# Reshaping a nanobody against a DUF3846 domain-containing protein

Target, a DUF3846 domain-containing protein: MMKIKGILIDVEKLTVTEVEFENNLSSYYRFLKCDCVTRALYDEHHDVIVDDEGLLKTPIVGLFETPDGGEYAGNGLIVGFNDDGKWISHKLNFETVKNSIQFIQYIRLNGILLKIVLQPSNVKR

Starting nanobody: DVQLVESGGGLVQPGGSLRLSCAASESRFRYYAMAWYRQGPGEQRELVAVIRPSGGTIYADSVKGRFTISRDNAKNMVYLLMSNLRPEDTAVYYCNRYYGQPWGQGTQVTVSS

Predicted starting complex, target first:
């Protein structure tokens, strides 16, 4: 049973953490709190794995934004991939990734849709 | 270095049909869900259809039954067959990986009313 290292983006806790887990579908479902996942390209060697239907849920559980402007619904799990497309441990600098992720919310005010950046340090336990 | 080139748009009468094409240069195309989006004048870009690597599809309610998304993994192509077009379908249509960045130029579809 092979464990890999990933970066978990938790939209309910507003946290970015490193996690180690067995590389099987049940691990992805557990972290992403869903029963079907999709892969999205994070960078040349990494995917962010998210809920396949996260954008279709009402209400959307939460959103995060990556530095390239990508916006994702629900939790995200960043992993690497090899030349065969298989998921492997990430090779990223964790602190760089943590500092680059923004948690966002859209609100409608007087018919205008506004994007708000949530403050993780101010959302306490 | 992913490039996505949309084509096949044009001017069409209500009730008409068009087939949009999307050519992808990425060698790992077959691993990703692909999608068509559209953006009408003054509107936000919206999801139209998704096709999973396995072939499973999802459609926005506004196009269900009229549009068909398909893919050819050997050719790195995605298609959107649009039938029974309406003026409300007028938009710039974009192809991308589901959750993808960045965006191409898109292809304009105009349904005359």
């Amino acid at each position: 049973m092979m464990k890999i290292k990933g970066i978990l983006i938790d939209v309910e806790k507003l946290t970015v953490t490193e996690v180690e887990f067995e590389n099987n579908l049940s691990s992805y479902y557990r972290f992403l709190k869903c029963d079907c996942v999709t892969r999205a390209l994070y960078d040349e060697h990494h995917d962010v794995i998210v809920d396949d239907e996260g954008l279709l849920k009402t209400p959307i559980v939460g959103l995060f934004e990556t530095p390239d402007g990508g916006e994702y619904a629900g939790n995200g799990l960043i992993v690497g991939f090899n030349d065969d497309g298989k998921w492997i441990s990430h090779k990223l600098n964790f602190e760089t990734v943590k500092n680059s992720i923004q948690f966002i919310q859209y609100i409608r005010l007087n018919g205008i849709l506004l994007k708000i950046v949530l403050q993780p340090s101010n959302v306490k336990r | 270095d992913v490039q996505l080139v949309e084509s096949g748009g044009g001017l069409v009468q209500p009730g008409g049909s068009l087939r949009l094409s999307c050519a992808a240069s990425e060698s790992r195309f077959r691993y990703y869900a692909m999608a068509w989006y559209r953006q009408g004048p003054g509107e936000q870009r919206e999801l139209v259809a998704v096709i999973r690597p396995s072939g499973g599809t999802i459609y926005a309610d506004s196009v269900k039954g009229r549009f068909t998304i398909s893919r050819d993994n050997a050719k790195n192509m995605v298609y959107l067959l649009m039938s029974n077009l309406r003026p409300e379908d007028t938009a710039v249509y974009y192809c991308n990986r589901y959750y993808g960045q960045p965006w191409g130029q898109g292809t304009q579809v105009t349904v005359s009313s």

The site on the target includes the strand residues Thr38 to Leu41, an acidic loop at Asp52 and Glu53, a helical turn bearing Leu55 and Leu56, and the stretch from Asp68 to Ala73. Numbering is sequential along each chain and follows no antibody scheme.

All structures and outcomes described here are computed, and none is measured in an experiment. Each variant is made from the running best, initially the starting nanobody, and compared with it.

## Variant 1: Y99R

What happens when Y99R puts arginine in place of a tyrosine in the binder's CDR3?

Result: The variant is expected to be a far weaker binder. Tyr99 nestles among target Thr38, Ala40, Val50, Leu55, Glu71 and Tyr72, whereas the arginine variant cannot be placed reliably. This largely nonpolar pocket probably suits an aromatic ring better than a flexible, charged chain.

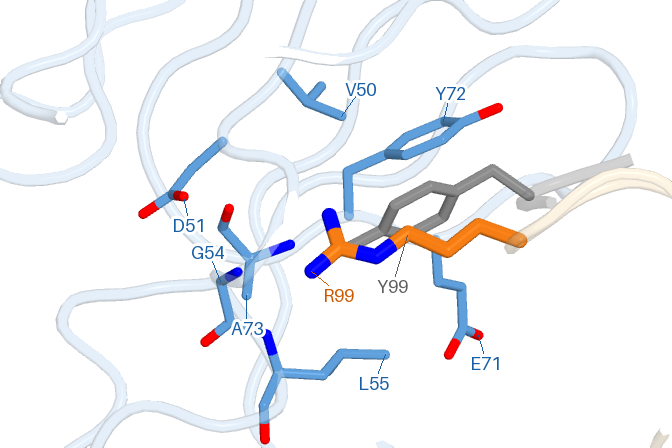
Y99R near target Val50, Leu55 and Tyr72, with the old side chain gray, the new one orange and target residues blue. Throughout, dashed lines are the polar contacts of just the one model drawn; the text goes by what most predictions agree on, which may be fewer bonds.

## Variant 2: Y31F

Does removing a hydroxyl from CDR1, through Y31F, matter?

Result: The replacement is predicted to be tolerated, with no clear gain, and is not kept. Tyr31 only grazes target Arg39, Asp83 and Asp84, while phenylalanine rests against Asp84. The hydroxyl appears to contribute little at this edge of the interface.

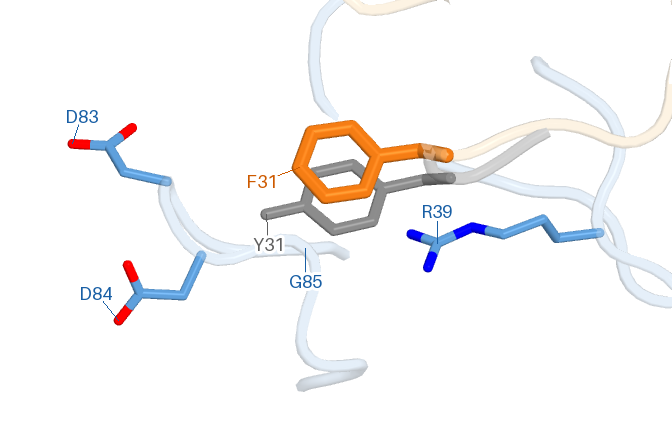
Y31F beside target Arg39, Asp83 and Asp84.

## Variant 3: R28G and R52Y

How does the binder fare with R28G in CDR1 and R52Y in CDR2?

Result: The pair is predicted to impair binding severely. Binder Arg28 merely brushes target Phe81, but binder Arg52 forms a salt bridge with target Asp52 that neutral tyrosine cannot reproduce. No dependable bound arrangement emerges. The lost charge pairing is a plausible cause, though neither replacement is tested alone.

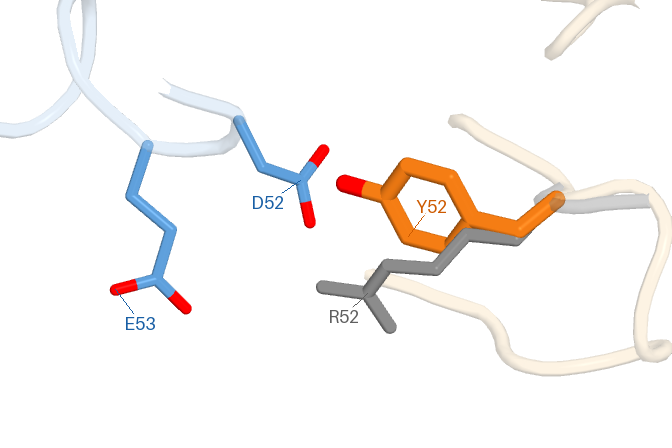
R52Y near target Asp52 and Glu53, with the variant laid onto the earlier design's pose.

## Variant 4: Y32N and Y98R

What follows when Y32N in CDR1 accompanies Y98R in CDR3?

Result: The combination is predicted to be highly damaging. Tyr32 lies against target Arg39, Ala40, Leu41 and Asp47 and hydrogen-bonds to Asp47. Binder Tyr98 meets target Thr38 and hydrogen-bonds to the backbone of Asp52. The new contacts are uncertain, and the loss of either ring, or both, could be responsible.

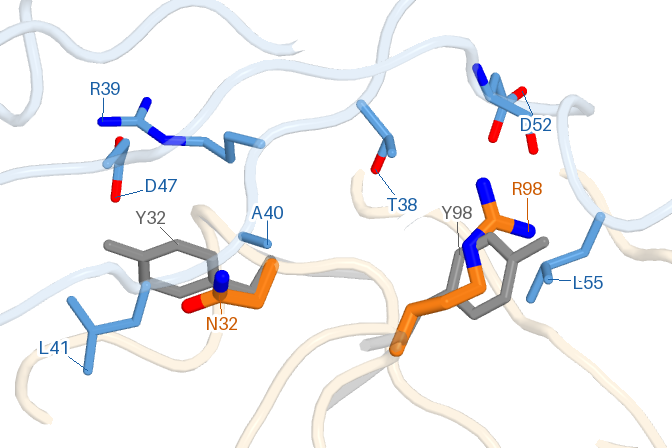
Y32N and Y98R overlaid on the earlier design's pose, near target Thr38, Leu41, Asp47 and Asp52.

## Variant 5: Y32E and R52K

What is the effect of Y32E in CDR1 together with R52K in CDR2?

Result: A much weaker binder is expected, with no trustworthy placement on the target. Glutamate would bring negative charge toward target Asp47, the hydrogen-bond partner of binder Tyr32. Lysine keeps arginine's charge but may not reach target Asp52 in the same way. Their separate effects are unknown.

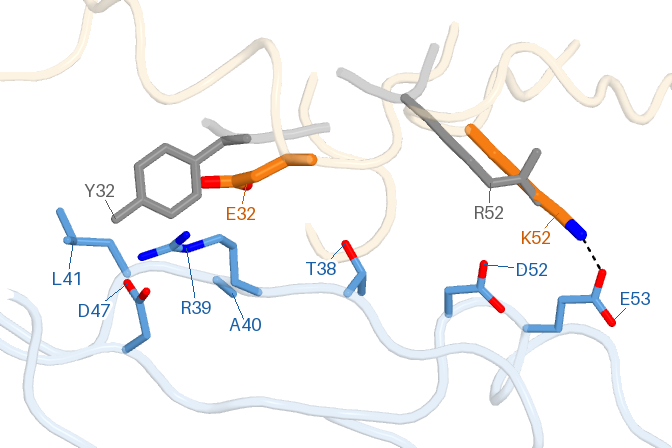
Y32E and R52K with target Arg39, Leu41, Asp47 and Asp52.

## Variant 6: Q101T

What does a shorter polar side chain, Q101T, do in CDR3?

Result: Binding is predicted to stay about the same, so the running best is unchanged. Gln101 leans on target Asp68 and Gly70, while threonine instead hydrogen-bonds to Asp68. The exchange of packing for a polar contact seems roughly even.

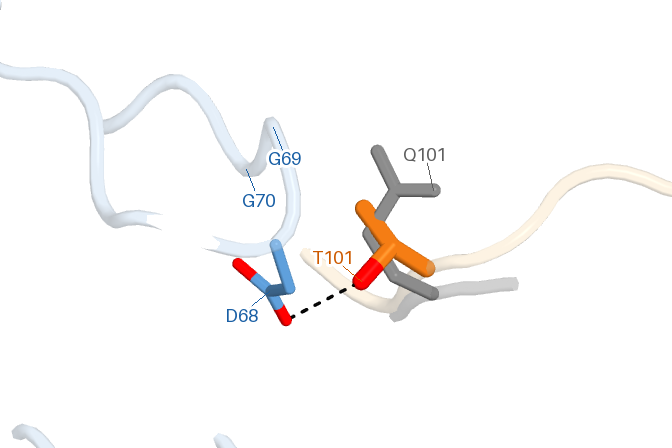
Q101T beside target Asp68, Gly69 and Gly70.

## Variant 7: Y32L

How does Y32L, an aliphatic replacement in CDR1, compare?

Result: It is predicted to impair binding. Leucine is hydrophobic, but it lacks both the flat ring that tyrosine lays along target Arg39 to Leu41 and a hydroxyl to offer Asp47. These differences may explain the decline, although the variant's own contacts cannot be established.

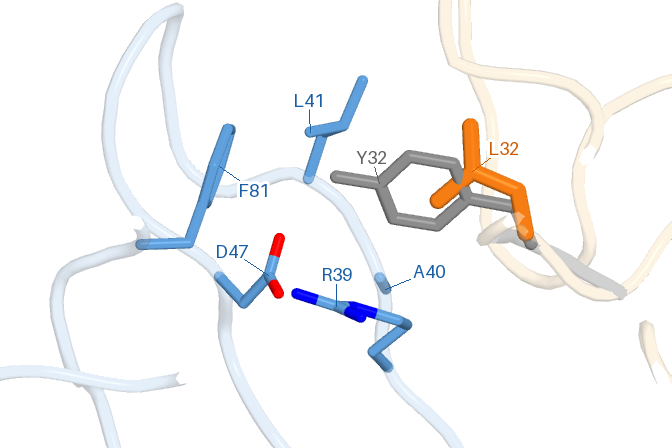
Y32L near target Arg39, Ala40, Leu41 and Asp47.

## Variant 8: Y32A

And what if Y32A trims the same side chain to a methyl group?

Result: This variant is expected to be a far weaker binder, and its docking is uncertain. Alanine can neither cover the target's Arg39 to Leu41 strand nor bond to Asp47 through its side chain. The larger loss than with leucine suggests that nonpolar bulk supplies part of tyrosine's contribution.

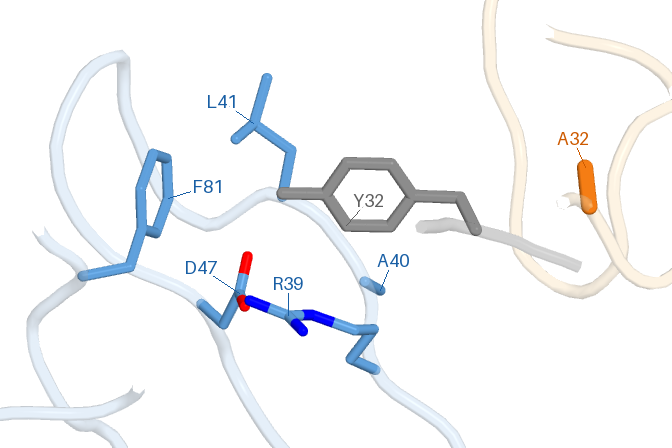
Y32A near target Arg39, Ala40, Leu41 and Asp47.

## Variant 9: Q101G

What happens when Q101G removes a CDR3 side chain altogether?

Result: The replacement is predicted to improve binding and is carried forward in the new running best. Glycine only skims target Asp68 and Gly70, where glutamine makes fuller contact. Nearby, however, binder Tyr99 gains hydrogen bonds to the backbone of target Asp51 and Gly54 and trades contact with Glu71 for Ala73. Glycine's small size or backbone freedom may let the loop seat that tyrosine better.

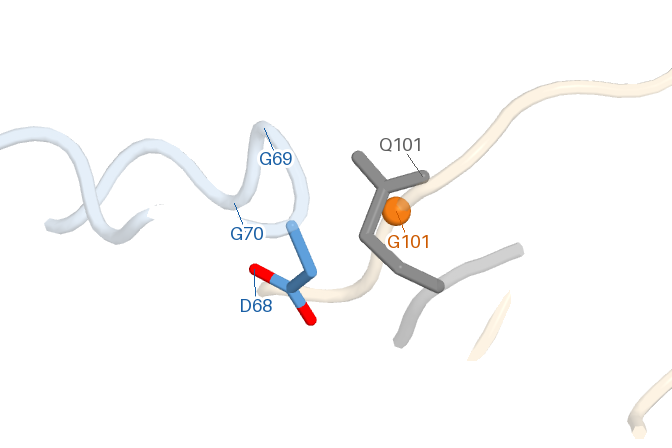
Q101G beside target Asp68, Gly69 and Gly70.

## Variant 10: A33T and Y99R

How does this running best respond to A33T in CDR1 plus Y99R in CDR3?

Result: Together they are predicted to be very damaging, leaving no credible bound structure. Ala33 has only glancing contact with target Thr38, whereas binder Tyr99 fills its pocket and bonds to the target backbone. Variant 1 makes Y99R the likelier cause, and the effect of A33T itself remains unknown.

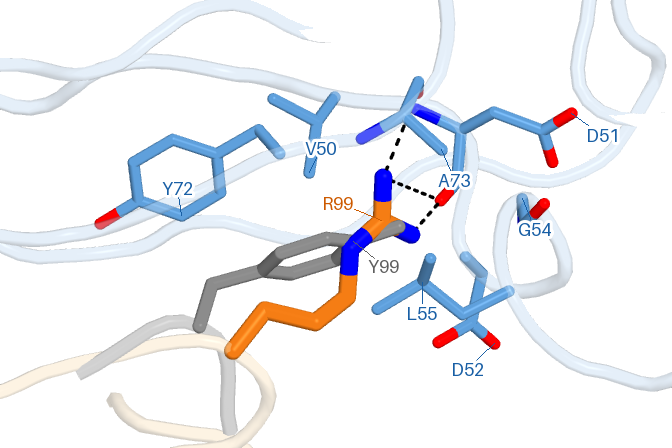
Y99R among target Val50, Asp51, Gly54, Leu55 and Tyr72.

## Variant 11: G100D

What comes of adding an acidic side chain to CDR3 with G100D?

Result: It is predicted to impair binding greatly. Gly100 sits just within reach of target Gly70, and the aspartate variant has no reliable placement. A side chain here may crowd the target or distort the loop beside binder Tyr99, and target Asp68 could add repulsion.

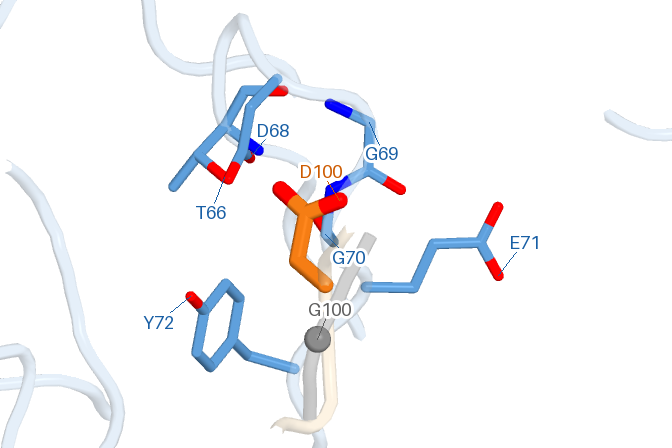
G100D superimposed on the earlier design's pose, near target Asp68, Gly70 and Tyr72.

## Variant 12: Y99N

How does a small, neutral amide perform in CDR3, as Y99N?

Result: The variant is expected to be a much weaker binder. Tyrosine touches target Thr38, Val50, Leu55, Tyr72 and Ala73 while bonding to the backbone of Asp51 and Gly54. Asparagine's contacts are unresolved. It can form hydrogen bonds, but is probably too short and polar to fill this pocket.

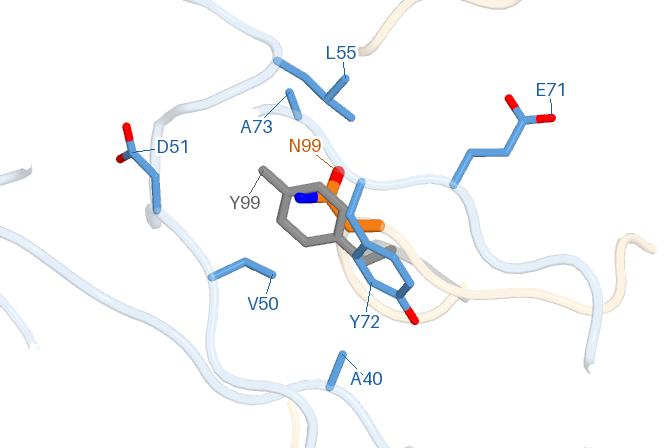
Y99N among target Val50, Asp51, Leu55 and Tyr72.

## Variant 13: Y99E

What about the longer, acidic side chain of Y99E?

Result: This replacement is predicted to be severely damaging, with no convincing fit to the target. In tyrosine's place, glutamate would bury a charge near target Val50 and Leu55. Positive, neutral and negative replacements all fare poorly, which points to the loss of tyrosine itself as the shared problem.

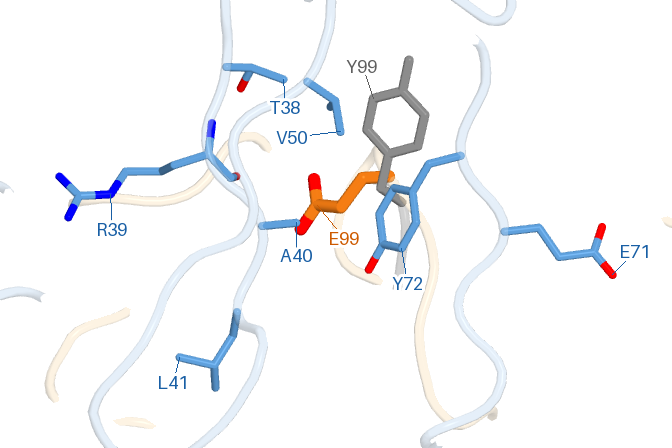
Y99E near target Thr38, Ala40, Val50 and Tyr72.

## Variant 14: Y31G and I58K

What do Y31G in CDR1 and I58K in CDR2 do together?

Result: The variant is expected to be a stronger binder, and both replacements enter the running best. Like isoleucine, Lys58 contacts target Leu56, but it adds a salt bridge to Asp52 and a hydrogen bond to that residue's backbone. Binder position 31 brushes target Arg39 before and after. Elsewhere, binder Arg97 gains a hydrogen bond to the backbone of target Leu41, and binder Gln44 loses contact with target Leu113.

Lysine's hydrocarbon stem and charged tip seem well matched to a leucine beside an acidic loop, but the gain cannot be assigned to either replacement alone.

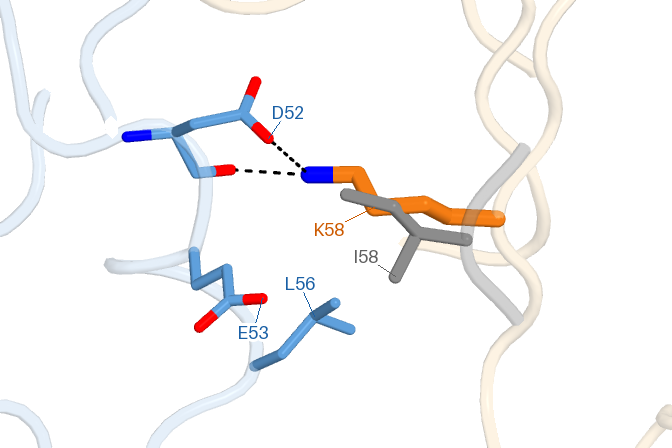
I58K with target Asp52, Glu53 and Leu56.

## Variant 15: G100R

Does a positive charge in CDR3, through G100R, change the picture?

Result: The replacement is predicted to impair binding sharply. Gly100 lightly touches target Gly70 and Tyr72, and with arginine the complex is poorly defined. Since aspartate also fares badly, limited room or backbone shape is a likelier explanation than the sign of the charge.

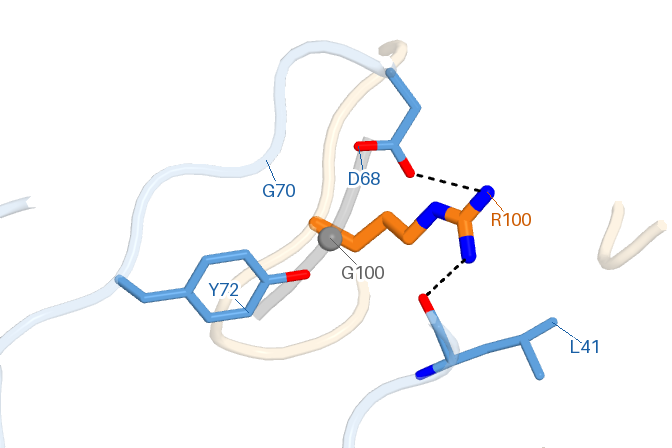
G100R near target Leu41, Asp68, Gly70 and Tyr72.

## Variant 16: G100E and G101Y

What if G100E and G101Y give both neighboring CDR3 glycines side chains?

Result: A far weaker binder is expected. The glycines pass lightly over target Asp68 to Gly70 and Tyr72, and their replacements cannot be positioned with confidence. Crowding or reduced loop flexibility would fit the earlier variants at these positions, though the contributions are not separated here.

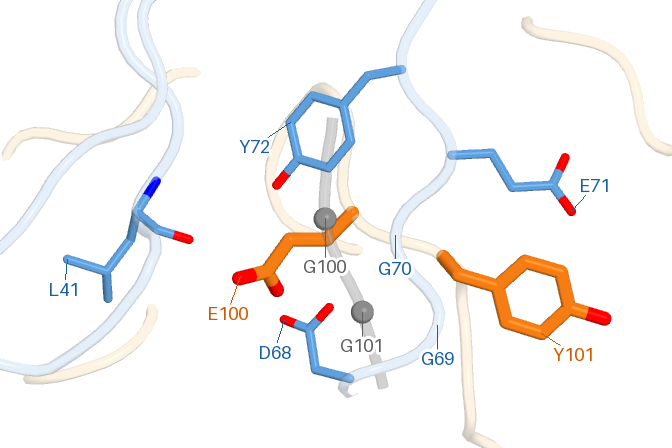
G100E and G101Y laid onto the earlier design's pose, near target Asp68, Gly69, Gly70 and Tyr72.

## Variant 17: R97K

How does the charge-preserving replacement R97K fare in CDR3?

Result: It is predicted to be strongly damaging. Arg97 rests against target Leu41, hydrogen-bonds to its backbone and forms a salt bridge with Asp68. Lysine retains only the packing, and a new contact between binder Leu47 and target Leu55 does not compensate. Arginine's longer reach and broad guanidinium group probably span partners that lysine cannot.

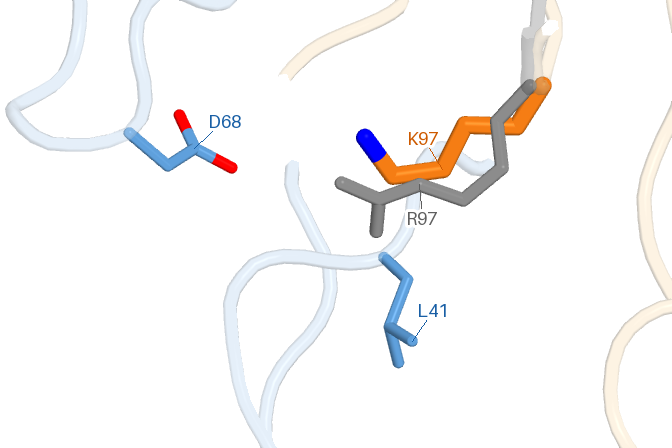
R97K with target Leu41 and Asp68.

## The overall best design

Variant 14, carrying Y31G, I58K and Q101G, is the overall best. It is expected to be a far stronger binder than the starting nanobody, and its interface is predicted with moderate confidence.

Final sequence: DVQLVESGGGLVQPGGSLRLSCAASESRFRGYAMAWYRQGPGEQRELVAVIRPSGGTKYADSVKGRFTISRDNAKNMVYLLMSNLRPEDTAVYYCNRYYGGPWGQGTQVTVSS

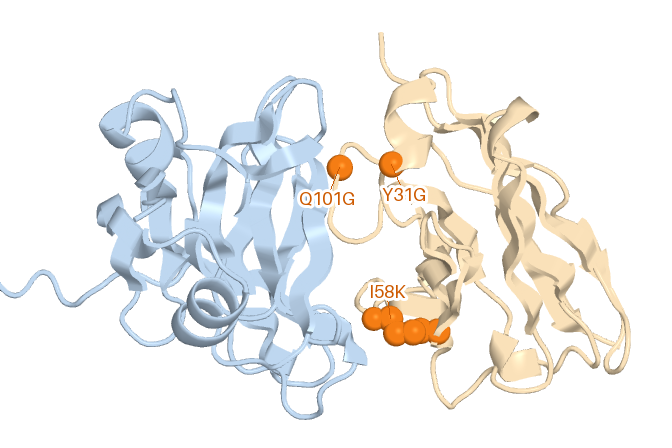
The whole final complex, with the target pale blue, the binder pale orange and the replacements Y31G, I58K and Q101G as orange spheres.

## What does this target want from a binder?

The predictions favor tyrosine at binder positions 99 and 32. Tyr99 occupies the pocket around target Val50, Leu55 and Tyr72 and bonds to the adjoining backbone. Tyr32 covers the target's Arg39 to Leu41 strand and bonds to Asp47. At binder position 97 they favor arginine, which links target Leu41 and Asp68.

Around target Asp52, the best model places positive charge from binder Arg52 and Lys58, along with a hydrogen bond from binder Tyr98 to the target backbone. The evidence here is less direct, because these positions change only in paired replacements.

Glycine is favored at binder positions 100 and 101, apparently to let CDR3 settle against the target, while position 31 seems permissive. The predictions argue against adding bulk or charge at position 100, exchanging Tyr32 or Tyr99 for nonaromatic residues, and treating lysine as interchangeable with Arg97.